The most distinctive residue of this site is a tryptophan on a short helix, about one turn along from another tryptophan. The target is a coenzyme Q-binding protein COQ10 START domain-containing protein from Pleosporomycetidae, and the design was a 94-residue minibinder. All structures and outcomes here came from computational prediction, with no affinity ever measured.

Target sequence: MSPVFTAAYECRIHASAAVVWNLLIDISTWPDWNPFVPSADILDSADASSTQTSNEKKIKLGQRLRFHSVMGTQQHTTVERVTVLETPSSPPSPPDHSGTPDLSSPHVYRVGWDLESYPSYLMRTTRDNVVEVGESGAESIYKTKEDFFGPLAWPTKWVAGKKVQMGLEEWAEGLKKAAESGSKIA

Starting binder: EEWTFEWVGNKLVATSPSGVTLSYTPEELYTLASEEKEKEIGQPNPEQGKKLREARKKLRKAKTKEEKREALTDVARVGLEIGFKFQAEEEAKQ

Backbone model:
Amino acid sequence: MSPVFTAAYECRIHASAAVVWNLLIDISTWPDWNPFVPSADILDSADASSTQTSNEKKIKLGQRLRFHSVMGTQQHTTVERVTVLETPSSPPSPPDHSGTPDLSSPHVYRVGWDLESYPSYLMRTTRDNVVEVGESGAESIYKTKEDFFGPLAWPTKWVAGKKVQMGLEEWAEGLKKAAESGSKIA
Amino acid sequence: EEWTFEWVGNKLVATSPSGVTLSYTPEELYTLASEEKEKEIGQPNPEQGKKLREARKKLRKAKTKEEKREALTDVARVGLEIGFKFQAEEEAKQ
Repeated sequence: MSPVFTAAYECRIHASAAVVWNLLIDISTWPDWNPFVPSADILDSADASSTQTSNEKKIKLGQRLRFHSVMGTQQHTTVERVTVLETPSSPPSPPDHSGTPDLSSPHVYRVGWDLESYPSYLMRTTRDNVVEVGESGAESIYKTKEDFFGPLAWPTKWVAGKKVQMGLEEWAEGLKKAAESGSKIA
Repeated sequence: EEWTFEWVGNKLVATSPSGVTLSYTPEELYTLASEEKEKEIGQPNPEQGKKLREARKKLRKAKTKEEKREALTDVARVGLEIGFKFQAEEEAKQ
């Protein structure tokens, strides 16, 4: 099924993919760089006994997150479920059915989530974030997109599509600035 | 099957039969009613185009806050109907 619409943005970041990734997956950093989603909460503590030892709030596969988004003067709250979390140090995905190792994948970091605020028959979204290692290893390419599905995606496209696109751009440019500044002393 | 609509403060809240809610600001509803947005939405079929234009005409004729709110509610209702129709048509193509 093709999405009703897609918002997407891509930029080159003059910082290593690991630096970019560490900012992206640590929601405690988002207030400092993320104008689109300046704060978020982890709703399902998978390891409550260990979460008190750090101010870091790192995204983990299977978690439910609450995003507090800002679009213009309006604030929105959504619930998102982390459905994809991949790093270069992770074992590769299972081989394809041919038994051939998947050597076509670049060294990438990937995190994605699906909207859970609405029943999927009304609206479903998928957010995909990819950080690719650049040519020199000192640079990276950040790609983000969000696909919208279902009957409520049509009015969403019409009244908020430009604001969503701007939000993704602000997210990506904020991440870029933070990563490029983070190569200095903290 | 039938959505309900209620103004809560300066927002129109639409509630599905199953209790799912979404809200619109008046600015969003004026955008949805505009001729520019009608061109972007396109022509799913003549009946839906007619419904949107009728809602826009009602909004243009509205003189009081209450009349404007009623017309904006019609815009929201028509927008939801159009979205569900588009979705059904896209699914039928599969």

That tryptophan is the target's Trp158, on a helix that also carries Pro151, Leu152, Trp154, Pro155, Lys157 and Val159. In the starting model, binder helices 1, 2 and 4 gathered around it, while binder strand 3 lay against the target loop containing Tyr118, Pro119 and Leu122. Each mutant was made from the best design so far, which I'll call the template.

## Mutant 1: I41L

There was reason to expect that I41L made binding weaker. The binder's Ile41, on helix 2, packed against the target's Trp158, and leucine did too, so the contacts alone didn't explain the drop. Possibly isoleucine, which branches closer to the backbone, fitted the indole ring better. The starting design remained the template.

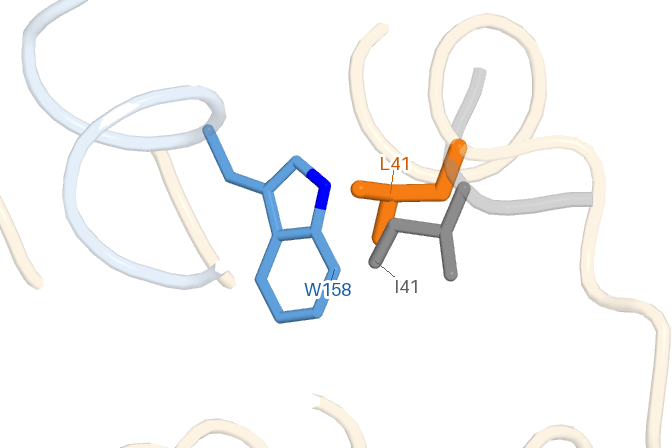
I41L beside the target's Trp158, with the old side chain in gray, the new one in orange and the target in blue. Each close-up shows one of several predicted models, with close polar atoms joined by dashes; some don't hold up in repeat predictions, and the text doesn't count them.

## Mutant 2: K37P and R60K

As for K37P with R60K, this binder was predicted to hold the target more tightly. Lys37, on binder helix 2, had rested against the target's Trp158 and hydrogen-bonded to its backbone. Proline gave up the bond but kept the packing. Position 60, on binder helix 3, made no lasting contact as either arginine or lysine.

Elsewhere, the binder's Glu40 gained a salt bridge to the target's Lys157, binder Leu22 picked up target Tyr118, and binder Phe84 lost target Leu152. Proline rings often sit well against aromatics, and this one may also have helped position Glu40. That made K37P the likelier contributor, though neither mutation was tested alone. Both were carried forward.

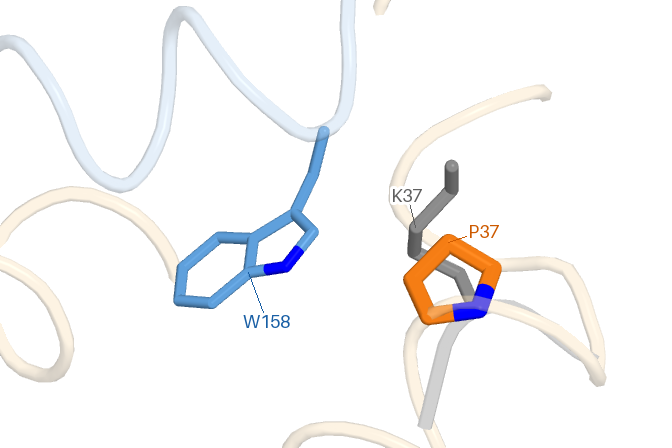
K37P next to the target's Trp158.

## Mutant 3: F86L

Once F86L was made, the modelled interaction was strengthened. Position 86, on binder helix 4, touched the target's Trp154 and Trp158 both before and after. Since the partners were unchanged, I can only infer that the smaller leucine fitted beside the bulky indoles more comfortably than a rigid phenyl ring. F86L joined the template.

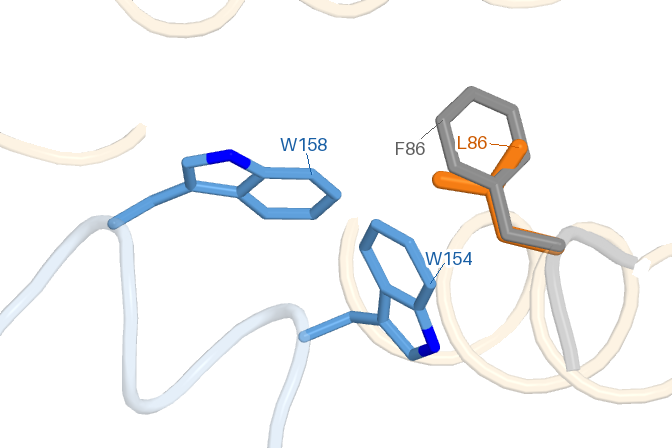
F86L with the target's Trp154 and Trp158.

## Mutant 4: L32M

For L32M, predicted affinity came back essentially flat. Leu32, on binder helix 1, had contacted the target's Trp158 and Val159, whereas methionine kept only Val159. A flexible hydrophobic side chain of similar size was apparently an adequate substitute, even without the tryptophan contact. The template kept leucine.

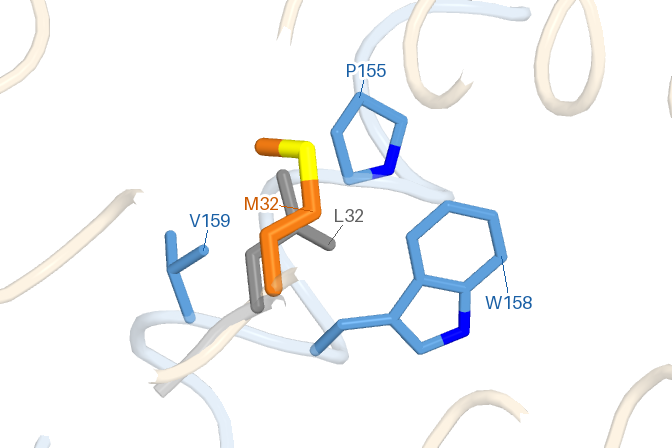
L32M near the target's Pro155, Trp158 and Val159.

## Mutant 5: G83V

It seemed that G83V left predicted affinity far lower. Gly83, on binder helix 4, had only grazed the target's Pro151, Trp154 and Pro155. Valine pressed against all of them and Trp158 too, and the binder's Ile41 gained target Trp154. However, binder Trp3 lost target Leu152, and binder Leu86 lost target Trp158.

My reading is that glycine let the binder and target helices approach closely, and valine acted as a wedge. New contacts at a mutated position can come at the expense of the surrounding fit. Gly83 stayed.

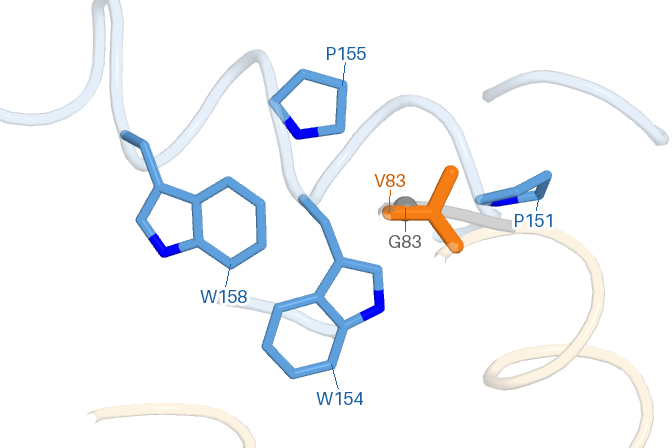
G83V among the target's Pro151, Trp154, Pro155 and Trp158.

## Mutant 6: E27Y and L86W

Against the template, E27Y with L86W was computed to be far worse. Glu27, on binder helix 1, had just brushed the target's Thr73, Gln74 and Lys163, while binder Leu86 had sat against both target tryptophans. The mutant could not be placed reliably on the target, so there were no new contacts to read. Crowding at 86 would fit the earlier preference for leucine over phenylalanine, but the tyrosine may have contributed. Neither mutation was kept.

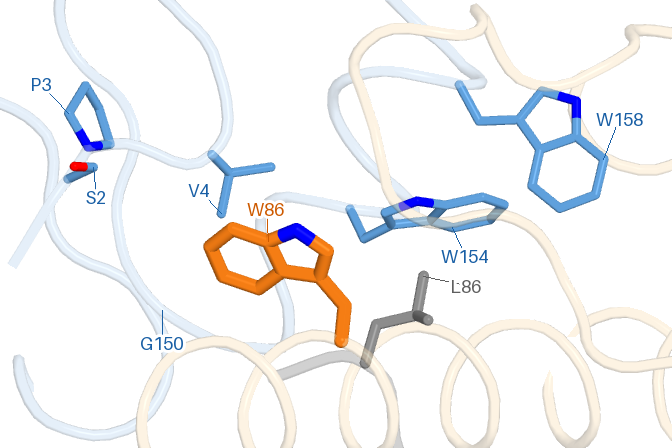
L86W with target residues including Val4, Gly150, Trp154 and Trp158.

## Mutant 7: S18E

S18E was expected to make binding neither stronger nor weaker. Ser18, in a binder loop, hydrogen-bonded to the target's Tyr121, and glutamate did the same. The loop presumably had room for a longer, charged side chain that preserved the bond. The template retained serine.

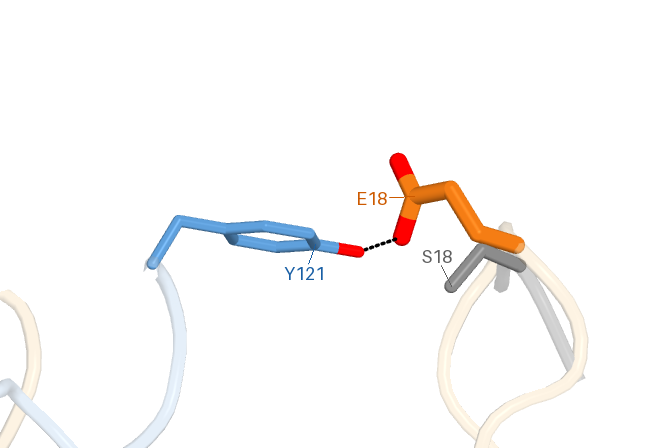
S18E beside the target's Tyr121.

## Mutant 8: E27K and E28M

With E27K and E28M, the prediction was a looser hold on the target. On binder helix 1, Lys27 lost the glutamate's glancing contacts with the target's Thr73, Gln74 and Lys163, while Met28 lay against target Val159 as Glu28 had. Binder Glu91 gained contact with the target's Met1, and binder Trp3 came away from target Leu152.

Removing two negative charges and adding a positive one near the target's Lys163 may have been unfavorable, though the two mutations' effects couldn't be separated. Both glutamates stayed.

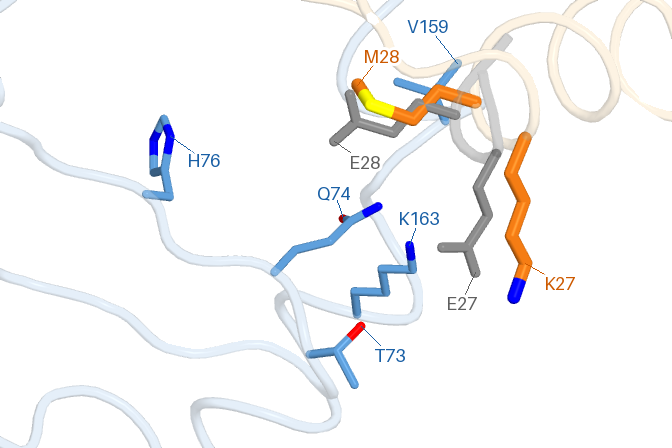
E27K and E28M with the target's Thr73, Gln74, His76, Val159 and Lys163.

## Mutant 9: G79V and Q87L

Once G79V and Q87L were introduced, the predicted interaction was badly undermined. Both positions lay on binder helix 4. Gly79 had skimmed the target's Pro155 and Trp158, and Gln87 had packed against target Gly150 and Pro151 while hydrogen-bonding to Trp154. No trustworthy bound arrangement emerged for the mutant. Valine may have crowded the target helix, and leucine's side chain cannot hydrogen-bond, so either or both could have been responsible. The template was unchanged.

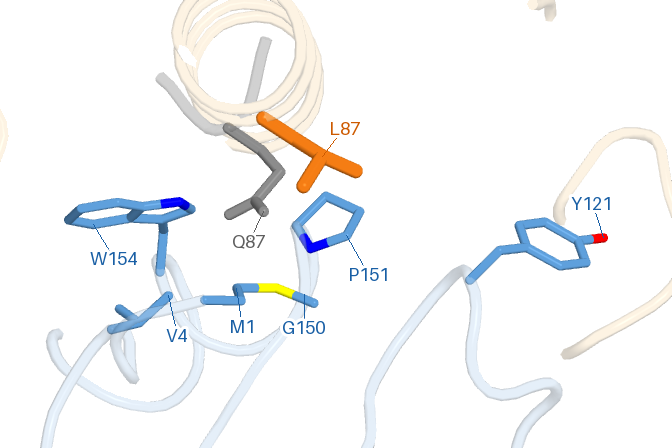
Q87L with target residues including Gly150, Pro151 and Trp154.

## Mutant 10: I41D and Q87R

I41D together with Q87R appeared to leave computed affinity much lower. Aspartate at binder position 41 lost isoleucine's contact with the target's Trp158. Arginine at binder position 87 kept target Pro151 and reached Met1, but gave up Gly150 and the hydrogen bond to Trp154. The salt bridge from binder Glu40 to target Lys157 also disappeared.

New contacts from binder Glu35 to target Trp158, and from binder Glu90 to target Met1, evidently didn't compensate. Each mutation put a charge where a neutral residue had engaged a tryptophan, so both were plausible causes, and neither was retained.

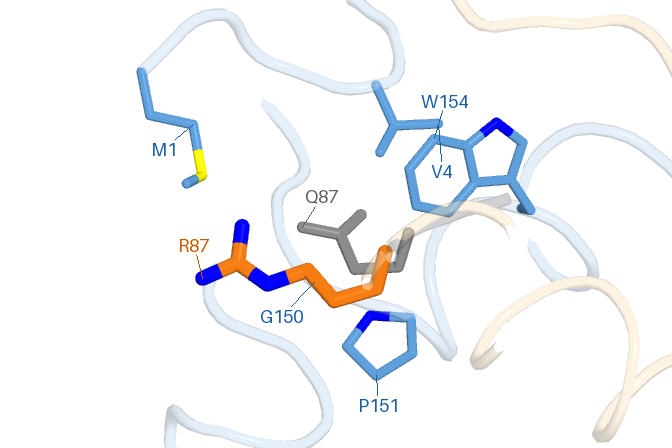
Q87R near the target's Met1, Val4, Gly150, Pro151 and Trp154.

## Mutant 11: L32Y

It looked as though L32Y left predicted affinity lower. On binder helix 1, tyrosine kept leucine's contacts with the target's Trp158 and Val159 and added Pro155, so no lost contact accounted for the result. Given that methionine was tolerated, I suspect the bulky ring or its polar hydroxyl suited this hydrophobic patch poorly. Leu32 remained.

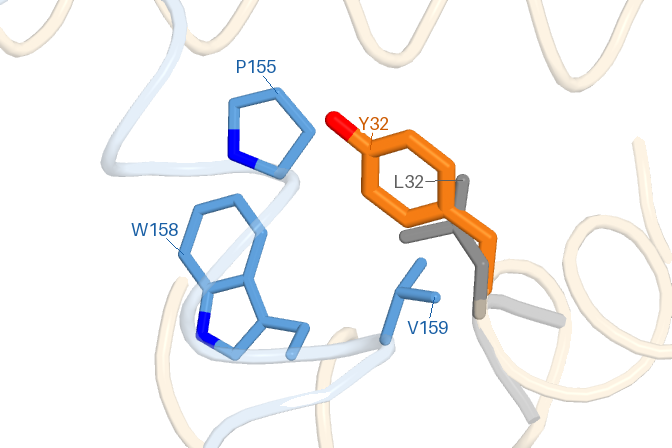
L32Y against the target's Pro155, Trp158 and Val159.

## Mutant 12: E1M

Compared with the template, E1M was modelled as roughly equivalent. The binder's first residue sat in a loop and had no persistent target contact in either form. A hydrogen bond from binder Thr25 to target Gln74, also seen in the starting design, reappeared without evident benefit. The mutation was not carried forward.

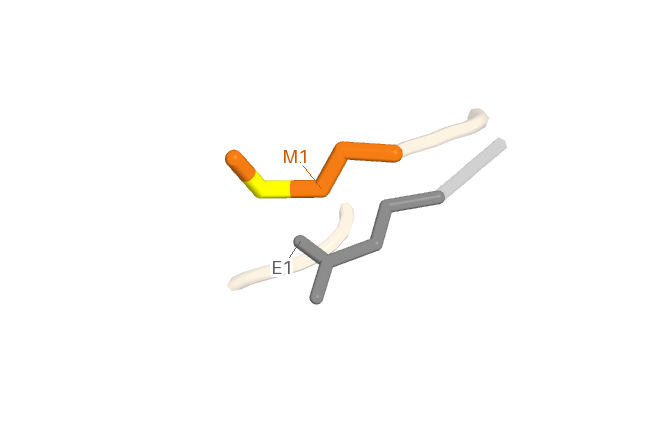
E1M on the binder, with no target residue close enough to be drawn.

## Mutant 13: G83I

There were grounds to expect that G83I made binding far weaker. Isoleucine on binder helix 4 pushed against the target's Pro151, Trp154 and Pro155, which glycine had scarcely touched. Binder Leu32 gained target Pro155 and binder Ile41 gained target Trp154. Meanwhile, the binder's Ile82 and Leu86 both lost target Trp158, and its Trp3 lost target Leu152.

This echoed valine and supported the inference that there was no room here for a branched side chain. The template kept glycine.

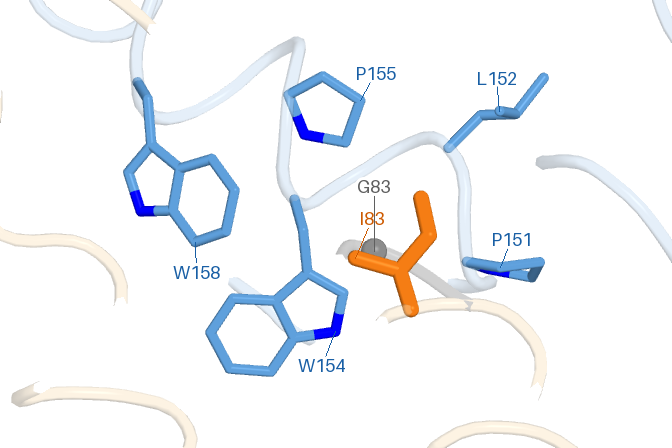
G83I among the target's Pro151, Leu152, Trp154, Pro155 and Trp158.

## Mutant 14: F84L and L86F

Regarding F84L with L86F, the binder was predicted to attach far more loosely. On binder helix 4, Phe84 had covered the target's Leu122 and Pro151, and Leu86 had met target Trp154 and Trp158. Swapping them preserved the composition but yielded no dependable model of the complex. L86F undid the gain of mutant 3, and the size of the drop suggested that losing the ring at 84 also mattered, although F84L was never tried alone. The swap was discarded.

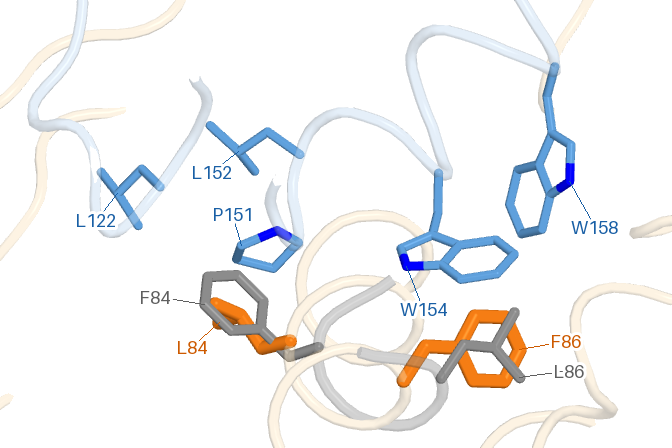
F84L and L86F with the target's Leu122, Pro151, Leu152, Trp154 and Trp158.

## Mutant 15: T21M and E36W

After T21M and E36W were made, the modelled interaction was weakened. Position 21, on binder strand 3, only brushed the target's Tyr118 as either threonine or methionine. On binder helix 2, Glu36 had made no stable contact, whereas Trp36 reached the target's Trp158. Binder Thr31 also gained target Val159. These added contacts didn't explain the decline, and the template stayed as it was.

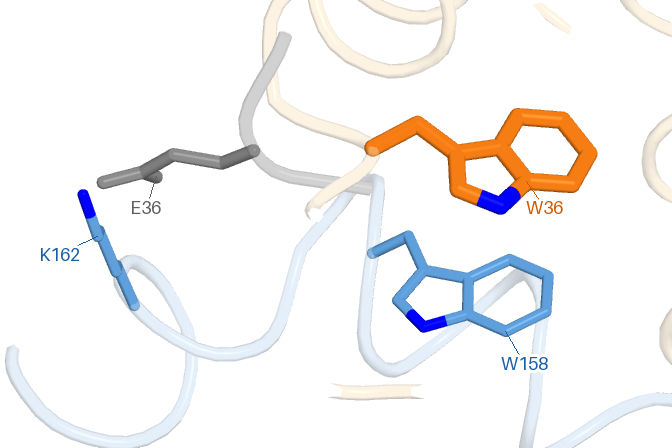
E36W near the target's Trp158 and Lys162.

## Mutant 16: K57E

For K57E, the affinity prediction stayed about level. Position 57, on binder helix 3, had no sustained contact with the target before or after, which was probably why reversing its charge mattered so little. Lysine was retained.

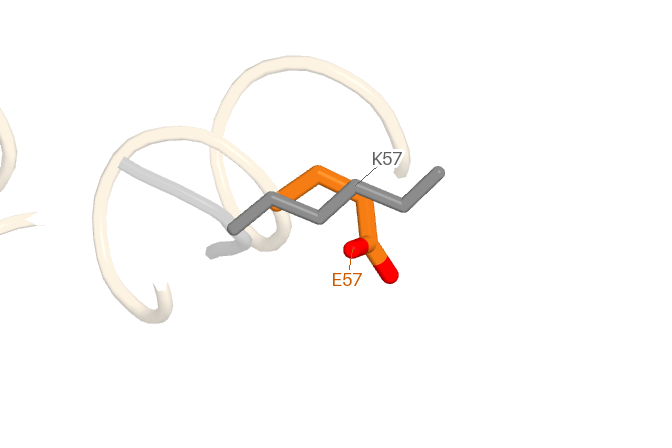
K57E on the binder, with no target residue near enough to show.

## What this target wants from a binder

The best design was mutant 3, carrying K37P, R60K and F86L. It was predicted to be far better than the starting binder, with a confidently modelled interface.

Final binder: EEWTFEWVGNKLVATSPSGVTLSYTPEELYTLASEEPEKEIGQPNPEQGKKLREARKKLKKAKTKEEKREALTDVARVGLEIGFKLQAEEEAKQ

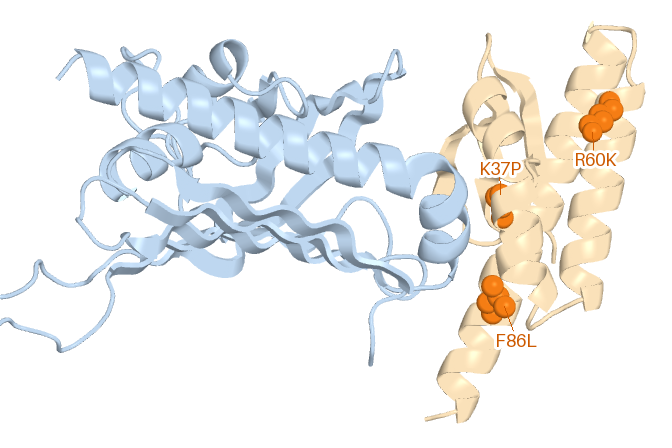
The whole final complex, with the target in pale blue, the binder in pale orange and the side chains that differ from the start as orange spheres.

The predictions favored a snug, largely aliphatic collar around the target's Trp158, formed by the binder's Leu32, Pro37, Ile41, Ile82 and Leu86. Shape mattered: isoleucine beat leucine at 41, leucine beat phenylalanine at 86, and leucine or methionine did better than tyrosine at 32. Next to this, the binder's Trp3, Val20, Leu22 and Phe84 supplied hydrophobic cover for the target's Tyr118 loop, Pro151 and Leu152.

The favored design also had well-placed polar partners. Binder Glu40 formed a salt bridge with target Lys157 and a hydrogen bond to Trp158, binder Gln87 bonded to target Trp154, and either serine or glutamate at binder position 18 served target Tyr121.

The clearest thing to avoid was a branched side chain in place of the binder's Gly83. Paired mutations argued, less directly, against charges at binder positions 41 and 87, tryptophan at 86, and replacing Gly79, Phe84 or the glutamates at 27 and 28. Overall, the predictions favored glycine where the helices met and medium-sized hydrophobic side chains around the target's tryptophans.